# Annotated variants of a nanobody against an AraC family transcriptional regulator

The target is an AraC family transcriptional regulator from Bacillaceae, possibly one domain of it: MKLLIQEAANKSLPALKLVGFRVLCRSGEEYVEEIPKAVDQLFVQKSEIPHVVTSNGYYGVFMVDACHPDVDGYWVCMEVGEFGELPEGMEELTIPEQTYATITYQGPHTYIMKAYRELHDWISKKGCERLLNTWHLEKYSAFPSSDKHLDVELYDTIRRGVIDGK

The starting nanobody, with both chains numbered sequentially as shown: QVQLVESGGGLVQAGGSLRLSCAASRSTLSEYSIGWYRQAPGKQRELVADITTGSNTLYADSVKGRFTIARDNAKNTAYLQMNSLKPEDTAVYYCNALNRIRGTRDLWGQGTQVTVSS

The predicted pose of the binder on its target:
């Protein structure tokens, strides 16, 4: 089973418009159980969302170290070009224009933490700062399959350090 | 404010064993993925082992079959059992805690020295 992690980089994205489900749990164990259910429901209902930018994948997003209950949770969403009629049970979410450190992971779902650790190590080595109370993105290129293989791009919001400018 | 404290390092002969511990005093480690890193003089710090909140494990190729990471959530502690130690395992070992979903800052310990003599 092949595992591939691409070299990390920085990338700026324009604001994103997202539509989907908010998952709010008490513990990491509950998130492990509940996020896949929400992703499956998103797959079932994605055709009800107007103006979807791409239908073959989805976003998982969360507020880093959320300190307000209104922004706590994990959202599983489709990107839209504009907001339209909102399907039952779904929410709109706007992610502001931000700069990210990003890394791509392809491999078994059980090893995604290796990519997170490599991304955090890269940010530290570059002298950048991971921001709190900002959005983190997991961009999945496909909905889950039976082989539990992921193709995901991780996006940590950063403030650029001065080390790169030496 | 989570603080991580490593213990269990020391001097051991090649072929010997050590068990490292990582404890937190203020937070519940069960909410974190726990990683052990090591750094030898003049080298970059490298991930040696990782255990997720769901108890999935990952090992560096250089330690597979010799090292075992575990967690004891009741004691709020993670462990690295190091068997069949080699001189090339000599390094300062660091514990790291990471909460993927909450995205908090990584937490680090101060490190514990492991020295494997030939």
């Amino acid at each position: 089973m092949k595992l591939l992690i691409q070299e990390a980089a920085n990338k700026s994205l324009p604001a994103l418009k997202l539509v989907g489900f908010r998952v709010l749990c008490r513990s990491g164990e509950e998130y492990v159980e509940e996020i896949p259910k929400a992703v499956d429901q998103l797959f079932v209902q994605k055709s009800e969302i107007p103006h979807v930018v791409t239908s073959n994948g989805y976003y998982g997003v969360f507020m880093v170290d959320a300190c307000h209950p209104d922004v706590d949770g994990y959202w599983v969403c489709m990107e839209v070009g504009e907001f339209g009629e909102l399907p039952e049970g779904m929410e709109e979410l706007t992610i502001p224009e931000q700069t990210y450190a990003t890394i791509t992971y392809q491999g078994p779902h059980t090893y995604i933490m290796k990519a997170y650790r490599e991304l955090h190590d890269w940010i530290s080595k570059k002298g950048c700062e991971r921001l709190l109370n900002t959005w983190h993105l997991e961009k999945y290129s496909a909905f889950p399959s039976s082989d539990k293989h992921l193709d995901v791009e991780l996006y940590d919001t950063i403030r650029r350090g001065v080390i790169d400018g030496k | 404010q989570v603080q991580l404290v490593e213990s269990g390092g020391g001097l051991v002969q090649a072929g010997g064993s050590l068990r490292l511990s990582c404890a937190a005093s203020r937070s519940t480690l069960s909410e974190y993925s726990i990683g052990w890193y090591r750094q030898a003089p003049g080298k970059q710090r490298e991930l040696v082992a990782d255990i997720t909140t769901g108890s999935n494990t990952l090992y560096a190729d250089s330690v597979k079959g010799r090292f075992t990471i575990a967690r004891d959530n009741a004691k709020n502690t993670a462990y690295l059992q190091m068997n069949s130690l080699k001189p090339e395992d000599t390094a300062v070992y660091y514990c790291n805690a990471l909460n993927r979903i909450r995205g908090t800052r990584d937490l680090w310990g101060q490190g514990t020295q492991v020295t494997v003599s030939s």

Every structure and every ranking below is a prediction computed from modelled interfaces, not a laboratory measurement.

## Asp50Thr

The first variant carried one mutation, Asp50Thr in CDR2, and it ranked much worse than the starting design, which stayed the reference. In that reference, Asp50 sat against the target's Arg117 and formed a salt bridge with it. The model could not place the threonine variant reliably, so its new contacts cannot be read. A likely reason for the drop is charge: threonine is neutral and cannot pair ionically with an arginine.

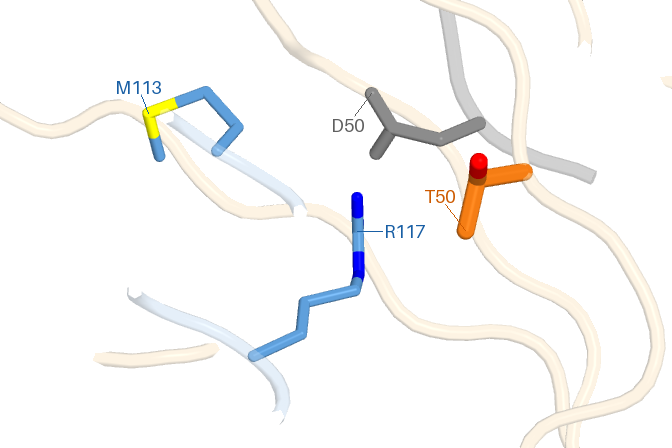
Asp50Thr in close-up, with the old side chain in gray, the new one in orange and the target's Met113 and Arg117 in blue. Only one of the repeated predictions is pictured each time, with dashes for its possible hydrogen bonds; the text goes by what most predictions agree on, which may be fewer bonds.

## Asp50Glu

The same CDR2 position was changed to the other acidic residue, Asp50Glu. This variant ranked better and became the new reference. Glu50 kept the salt bridge with the target's Arg117, and the side chain of the binder's Ser33 now hydrogen-bonded to that arginine too. Glutamate has the same charge as aspartate but is longer, and the extra length may suit this site.

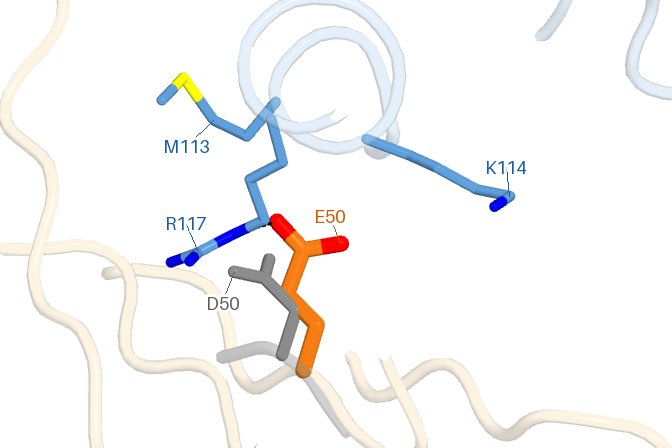
Asp50Glu beside the target's Met113, Lys114 and Arg117.

## Asn56Leu, Arg100Ile and Arg105Ser

Three mutations came together here, one in CDR2 (Asn56Leu) and two in CDR3 (Arg100Ile and Arg105Ser). The variant ranked worse, and the reference was kept. Arg100 had formed a salt bridge with the target's Glu138 and a hydrogen bond with Tyr140; Ile100 touched Phe62, Met113 and Tyr116 instead. Leu56 kept Thr110 but lost Tyr111, while Ser105 lost the contact with Leu132. The whole pose also shifted. Isoleucine's lack of charge may have mattered next to Glu138, but the three changes cannot be separated.

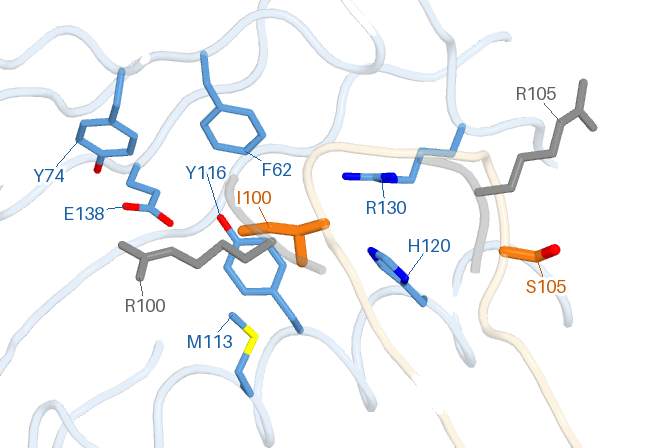
Arg100Ile and Arg105Ser near the target's Phe62, Tyr74, Met113, Tyr116, His120, Arg130 and Glu138.

## Leu58Ile, Arg100Tyr and Arg105Lys

Next came Leu58Ile in CDR2 with Arg100Tyr and Arg105Lys in CDR3. Again the variant ranked worse, leaving the reference unchanged. Ile58 held both of leucine's contacts, the target's Tyr111 and Lys114. Lys105 stayed against Leu132 and added a salt bridge with Asp65. Tyr100 rested on Ile112, Met113 and Tyr116 and hydrogen-bonded to Glu138, but the salt bridge there was gone. Tyrosine is polar but uncharged, which may be part of the cost; no single mutation can be blamed.

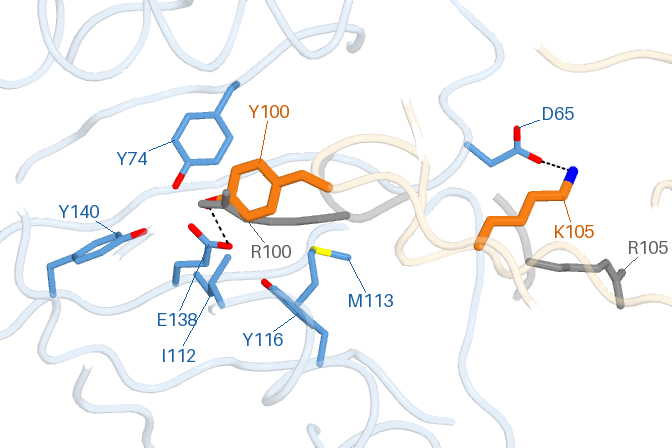
Arg100Tyr and Arg105Lys with the target's Asp65, Tyr74, Ile112, Met113, Tyr116, Glu138 and Tyr140.

## Ser33Asn, Glu50Ala and Asn96Asp

This variant combined Ser33Asn in CDR1, Glu50Ala in CDR2 and Asn96Asp in CDR3. It ranked much worse, and the reference stood. All three original residues met the target's Arg117: Ser33 and Asn96 through hydrogen bonds, Glu50 through its salt bridge. No trustworthy placement emerged for the replacements. Alanine has no charge to offer Arg117, which probably hurt, though the other two changes may have contributed.

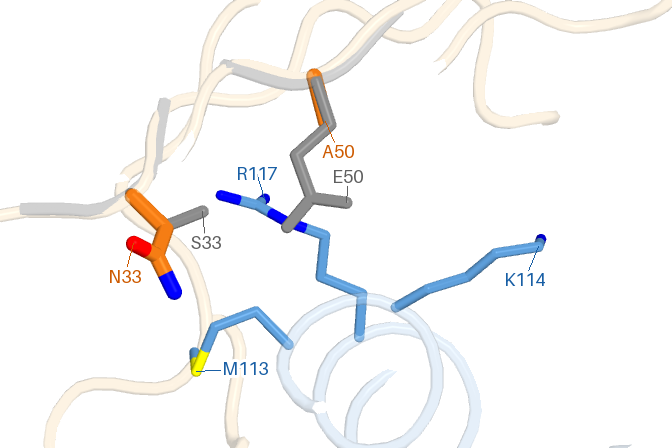
Ser33Asn and Glu50Ala, with the variant laid onto the earlier design's pose, near the target's Met113, Lys114 and Arg117.

## Asn56Tyr

A single CDR2 mutation, Asn56Tyr, was tried next. It ranked much worse, so the reference did not change. The contacts do not explain this: Tyr56 still sat against the target's Thr110 and Tyr111, as Asn56 had, and the binder's Arg100 even gained a contact with Ile112. Tyrosine is much bulkier than asparagine, and that bulk may carry a cost the contacts do not show.

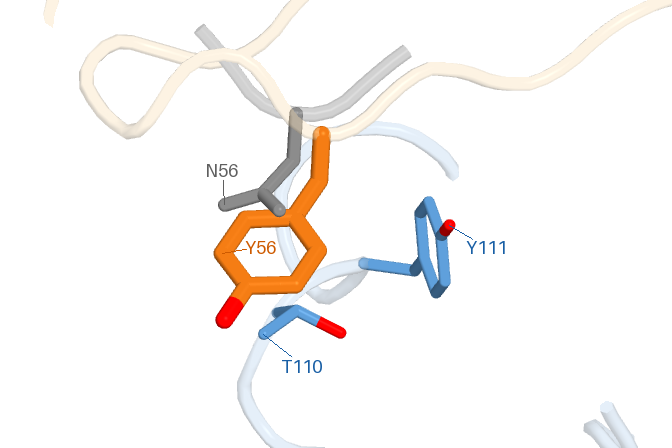
Asn56Tyr beside the target's Thr110 and Tyr111.

## Thr104Ser

Thr104Ser, in CDR3, ranked about the same as the reference, which was retained. The backbone of residue 104 hydrogen-bonded to the target's Arg130 before and after, and Ser104 also touched Asp65. Serine and threonine are both small and carry a hydroxyl group, so a near-tie is unsurprising.

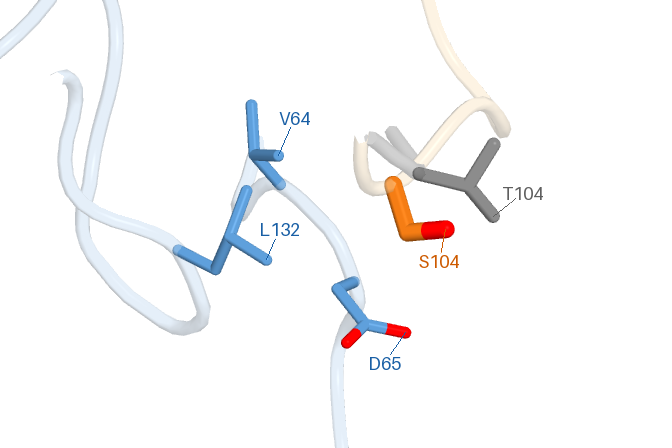
Thr104Ser near the target's Val64, Asp65 and Leu132.

## Leu98Asn

Leu98Asn, also in CDR3, ranked worse than the reference, which was kept. Leu98 had nestled among the target's Met113, Tyr116, Arg117 and His120. Asn98 held no lasting contact with the target, and the binder settled into a different pose. A polar side chain is probably a poor substitute for a greasy one in this spot.

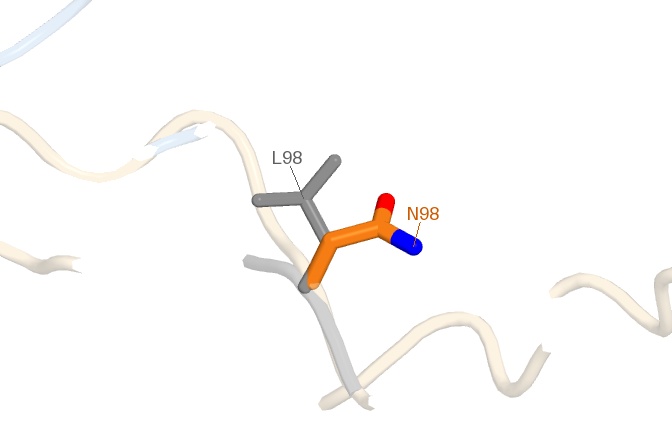
Leu98Asn, with the old binder laid onto the new pose; no target residue is close enough to be drawn.

## Thr57Pro

In CDR2, Thr57Pro ranked better and was carried forward as the new reference. The contacts at the position itself do not explain the gain: the backbone hydrogen bond from Thr57 to the target's Tyr111 disappeared, and Pro57 only grazed that residue. Elsewhere, the binder's Glu50 added a salt bridge with Lys114, and Tyr37, in the framework, hydrogen-bonded to Asp121. Proline is stiffer than threonine, which may help to hold the loop in shape.

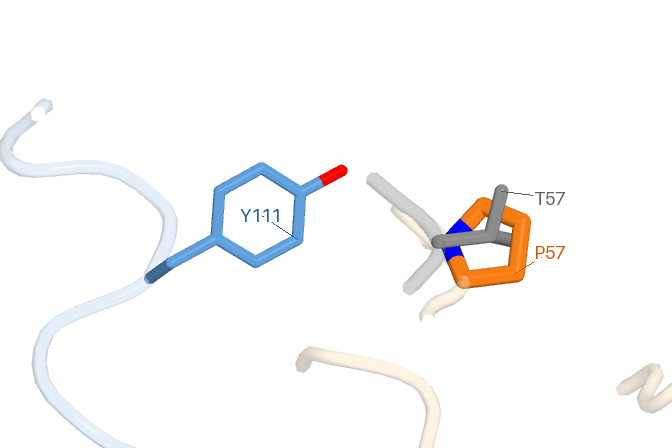
Thr57Pro beside the target's Tyr111.

## Ser33Thr, Leu98Phe and Asp106Asn

Here Ser33Thr in CDR1 was joined by Leu98Phe and Asp106Asn in CDR3. The result ranked much worse, and the reference remained in place. Before the change, Ser33 hydrogen-bonded to the target's Arg117, Leu98 touched Met113, Arg117 and His120, and Asp106 hydrogen-bonded to His120 and formed a salt bridge with Arg130. The model gave no dependable position for the new residues. Asparagine lacks the charge needed for that salt bridge, a plausible part of the loss, but the three effects stay tangled.

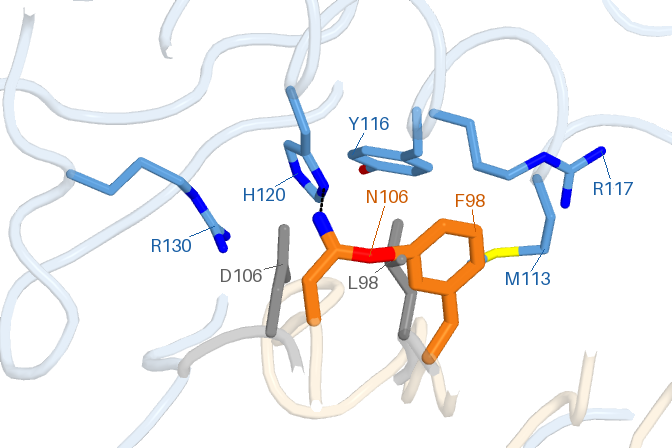
Leu98Phe and Asp106Asn near the target's Met113, Tyr116, Arg117, His120 and Arg130.

## Thr52Asn, Gly103Asn and Arg105Asn

Three asparagines were introduced at once: Thr52Asn in CDR2, and Gly103Asn and Arg105Asn in CDR3. This variant ranked better and became the reference. The side chain of Asn52 hydrogen-bonded to the backbone of the target's Thr110, which Thr52 had scarcely met. Asn103 reached His120, His136 and Asp156 with hydrogen bonds and lay against Phe62 and Tyr116. Asn105 exchanged the contact with Leu132 for a hydrogen bond to Arg130. Glycine has no side chain to offer, so Asn103 may have helped by adding a polar one; the credit remains shared.

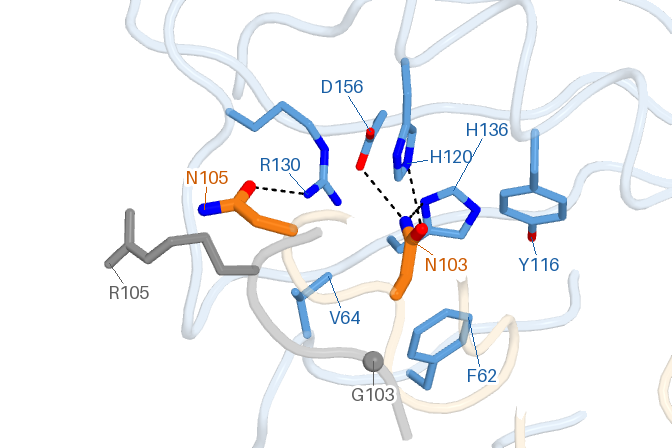
Gly103Asn and Arg105Asn with the target's Phe62, Val64, Tyr116, His120, Arg130, His136 and Asp156.

## Glu50Asp, Pro57Thr and Asn105Glu

Two of these mutations, Glu50Asp and Pro57Thr in CDR2, restored starting residues; the third was Asn105Glu in CDR3. Together they ranked much worse, and the reference held. Asp50 kept the salt bridge with the target's Arg117 but lost contact with Lys114. Thr57 lost the backbone hydrogen bond to Tyr111 that Pro57 made in this reference. Glu105 gave up the hydrogen bond to Arg130 and met it only lightly. The shorter acid at 50 may have contributed, in line with the earlier gain from glutamate, but the drop belongs to the set.

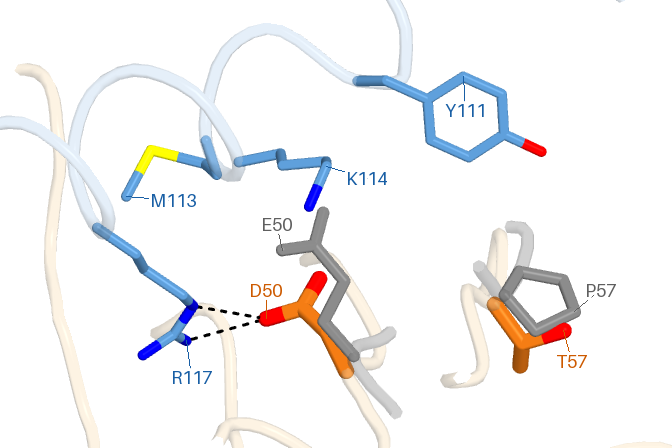
Glu50Asp and Pro57Thr near the target's Tyr111, Met113, Lys114 and Arg117.

## Glu31Lys, Asn56Tyr and Arg100Trp

One mutation fell in each CDR: Glu31Lys in CDR1, Asn56Tyr in CDR2 and Arg100Trp in CDR3. The variant ranked much worse, and the reference was retained. Lys31 traded a hydrogen bond to the backbone of the target's Gly28 for a salt bridge with Glu29. Tyr56 left Thr110 for Met1 and Tyr111. Trp100 kept Ile112, Met113 and Tyr116 but lost the salt bridge with Glu138 and the hydrogen bond to Tyr140. Tryptophan offers bulk without charge, which may be a poor trade here, though Asn56Tyr had already ranked much worse alone.

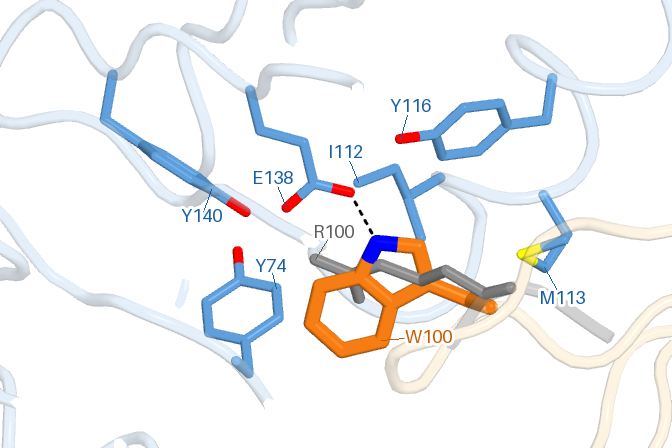
Arg100Trp among the target's Tyr74, Ile112, Met113, Tyr116, Glu138 and Tyr140.

## Thr104Met

Position 104 in CDR3 was revisited with Thr104Met alone. It ranked worse, and the reference stayed. Thr104 had touched the target's Asp65 and made a backbone hydrogen bond to Arg130; Met104 merely brushed Arg130. Methionine is larger and greasier than threonine, and in this pose it found no greasy surface to rest on, a likely reason for the loss.

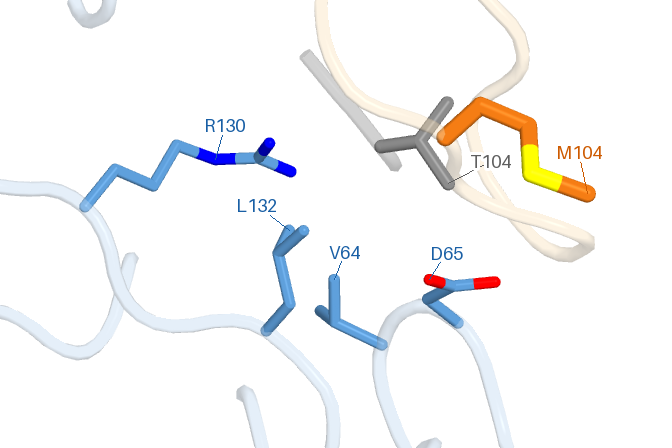
Thr104Met near the target's Val64, Asp65, Arg130 and Leu132.

## Asn99Arg, Thr104Met and Asn105Ile

Thr104Met returned with two CDR3 companions, Asn99Arg and Asn105Ile. This time the variant ranked better and became the reference. Met104 now lay against the target's Phe62, Val64 and Tyr116 and kept the backbone hydrogen bond to Arg130. Ile105 replaced a hydrogen bond to Arg130 with contacts to Val64 and Leu132, while Arg99 had only a marginal contact with Met113. Greasy side chains meeting greasy target residues probably helped. Met104 had ranked worse alone, so the gain depended on its companions, but which one mattered is unresolved.

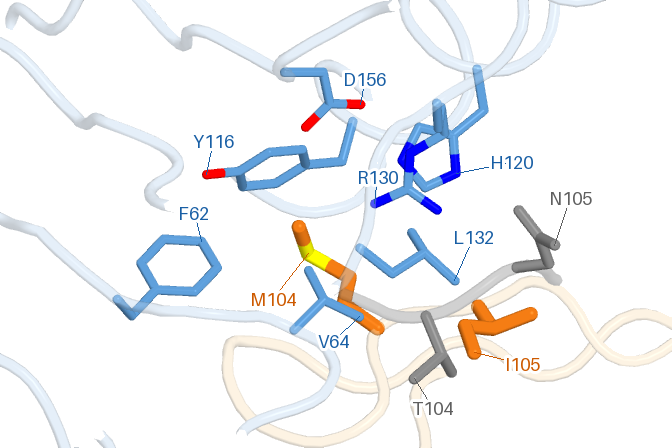
Thr104Met and Asn105Ile with the target's Phe62, Val64, Tyr116, His120, Arg130, Leu132 and Asp156.

## The best design

The last variant is the overall best, and it ranked much better than the starting design. It carries Asp50Glu, Thr52Asn, Thr57Pro, Asn99Arg, Gly103Asn, Thr104Met and Arg105Ile: QVQLVESGGGLVQAGGSLRLSCAASRSTLSEYSIGWYRQAPGKQRELVAEINTGSNPLYADSVKGRFTIARDNAKNTAYLQMNSLKPEDTAVYYCNALRRIRNMIDLWGQGTQVTVSS

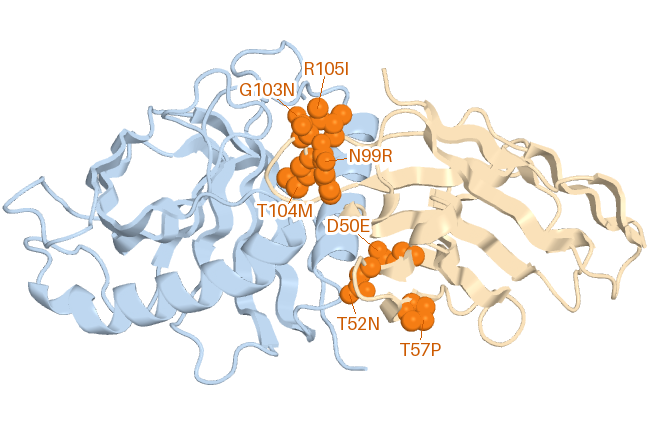
The whole final complex, with the target in pale blue, the binder in pale orange and the side chains that differ from the start as orange spheres.

## What this target wants from a binder

The predictions favor an acid at position 50, facing the target's Arg117 and Lys114. Glutamate ranked above aspartate in the direct comparison, and threonine ranked much worse; alanine also failed, though in company. Around the same arginine, Ser33 and Asn96 are best left alone, since the variants that changed them ranked much worse, always alongside other mutations.

In CDR3, position 98 favors a greasy side chain: asparagine ranked worse by itself. Phenylalanine appeared only in a failed combination, so size may matter too. Position 100 appears to need arginine, which pairs with Glu138 and hydrogen-bonds to Tyr140. Isoleucine, tyrosine and tryptophan all lost that salt bridge, each in a mixed variant that ranked lower. Asp106, which meets His120, also looks worth keeping, with the same caution.

Positions 104 and 105 can supply greasy contacts to Phe62, Val64 and Leu132, but they are best designed together, because Met104 fell short alone. Asn103 came in with a successful set, yet in the final pose its listed contact is a backbone pairing with Val64, so the value of its side chain is uncertain.

In CDR2, proline at 57 is favored, and Asn52 is a reasonable choice that was never tested alone. Avoid tyrosine at 56, even when its contacts look sound.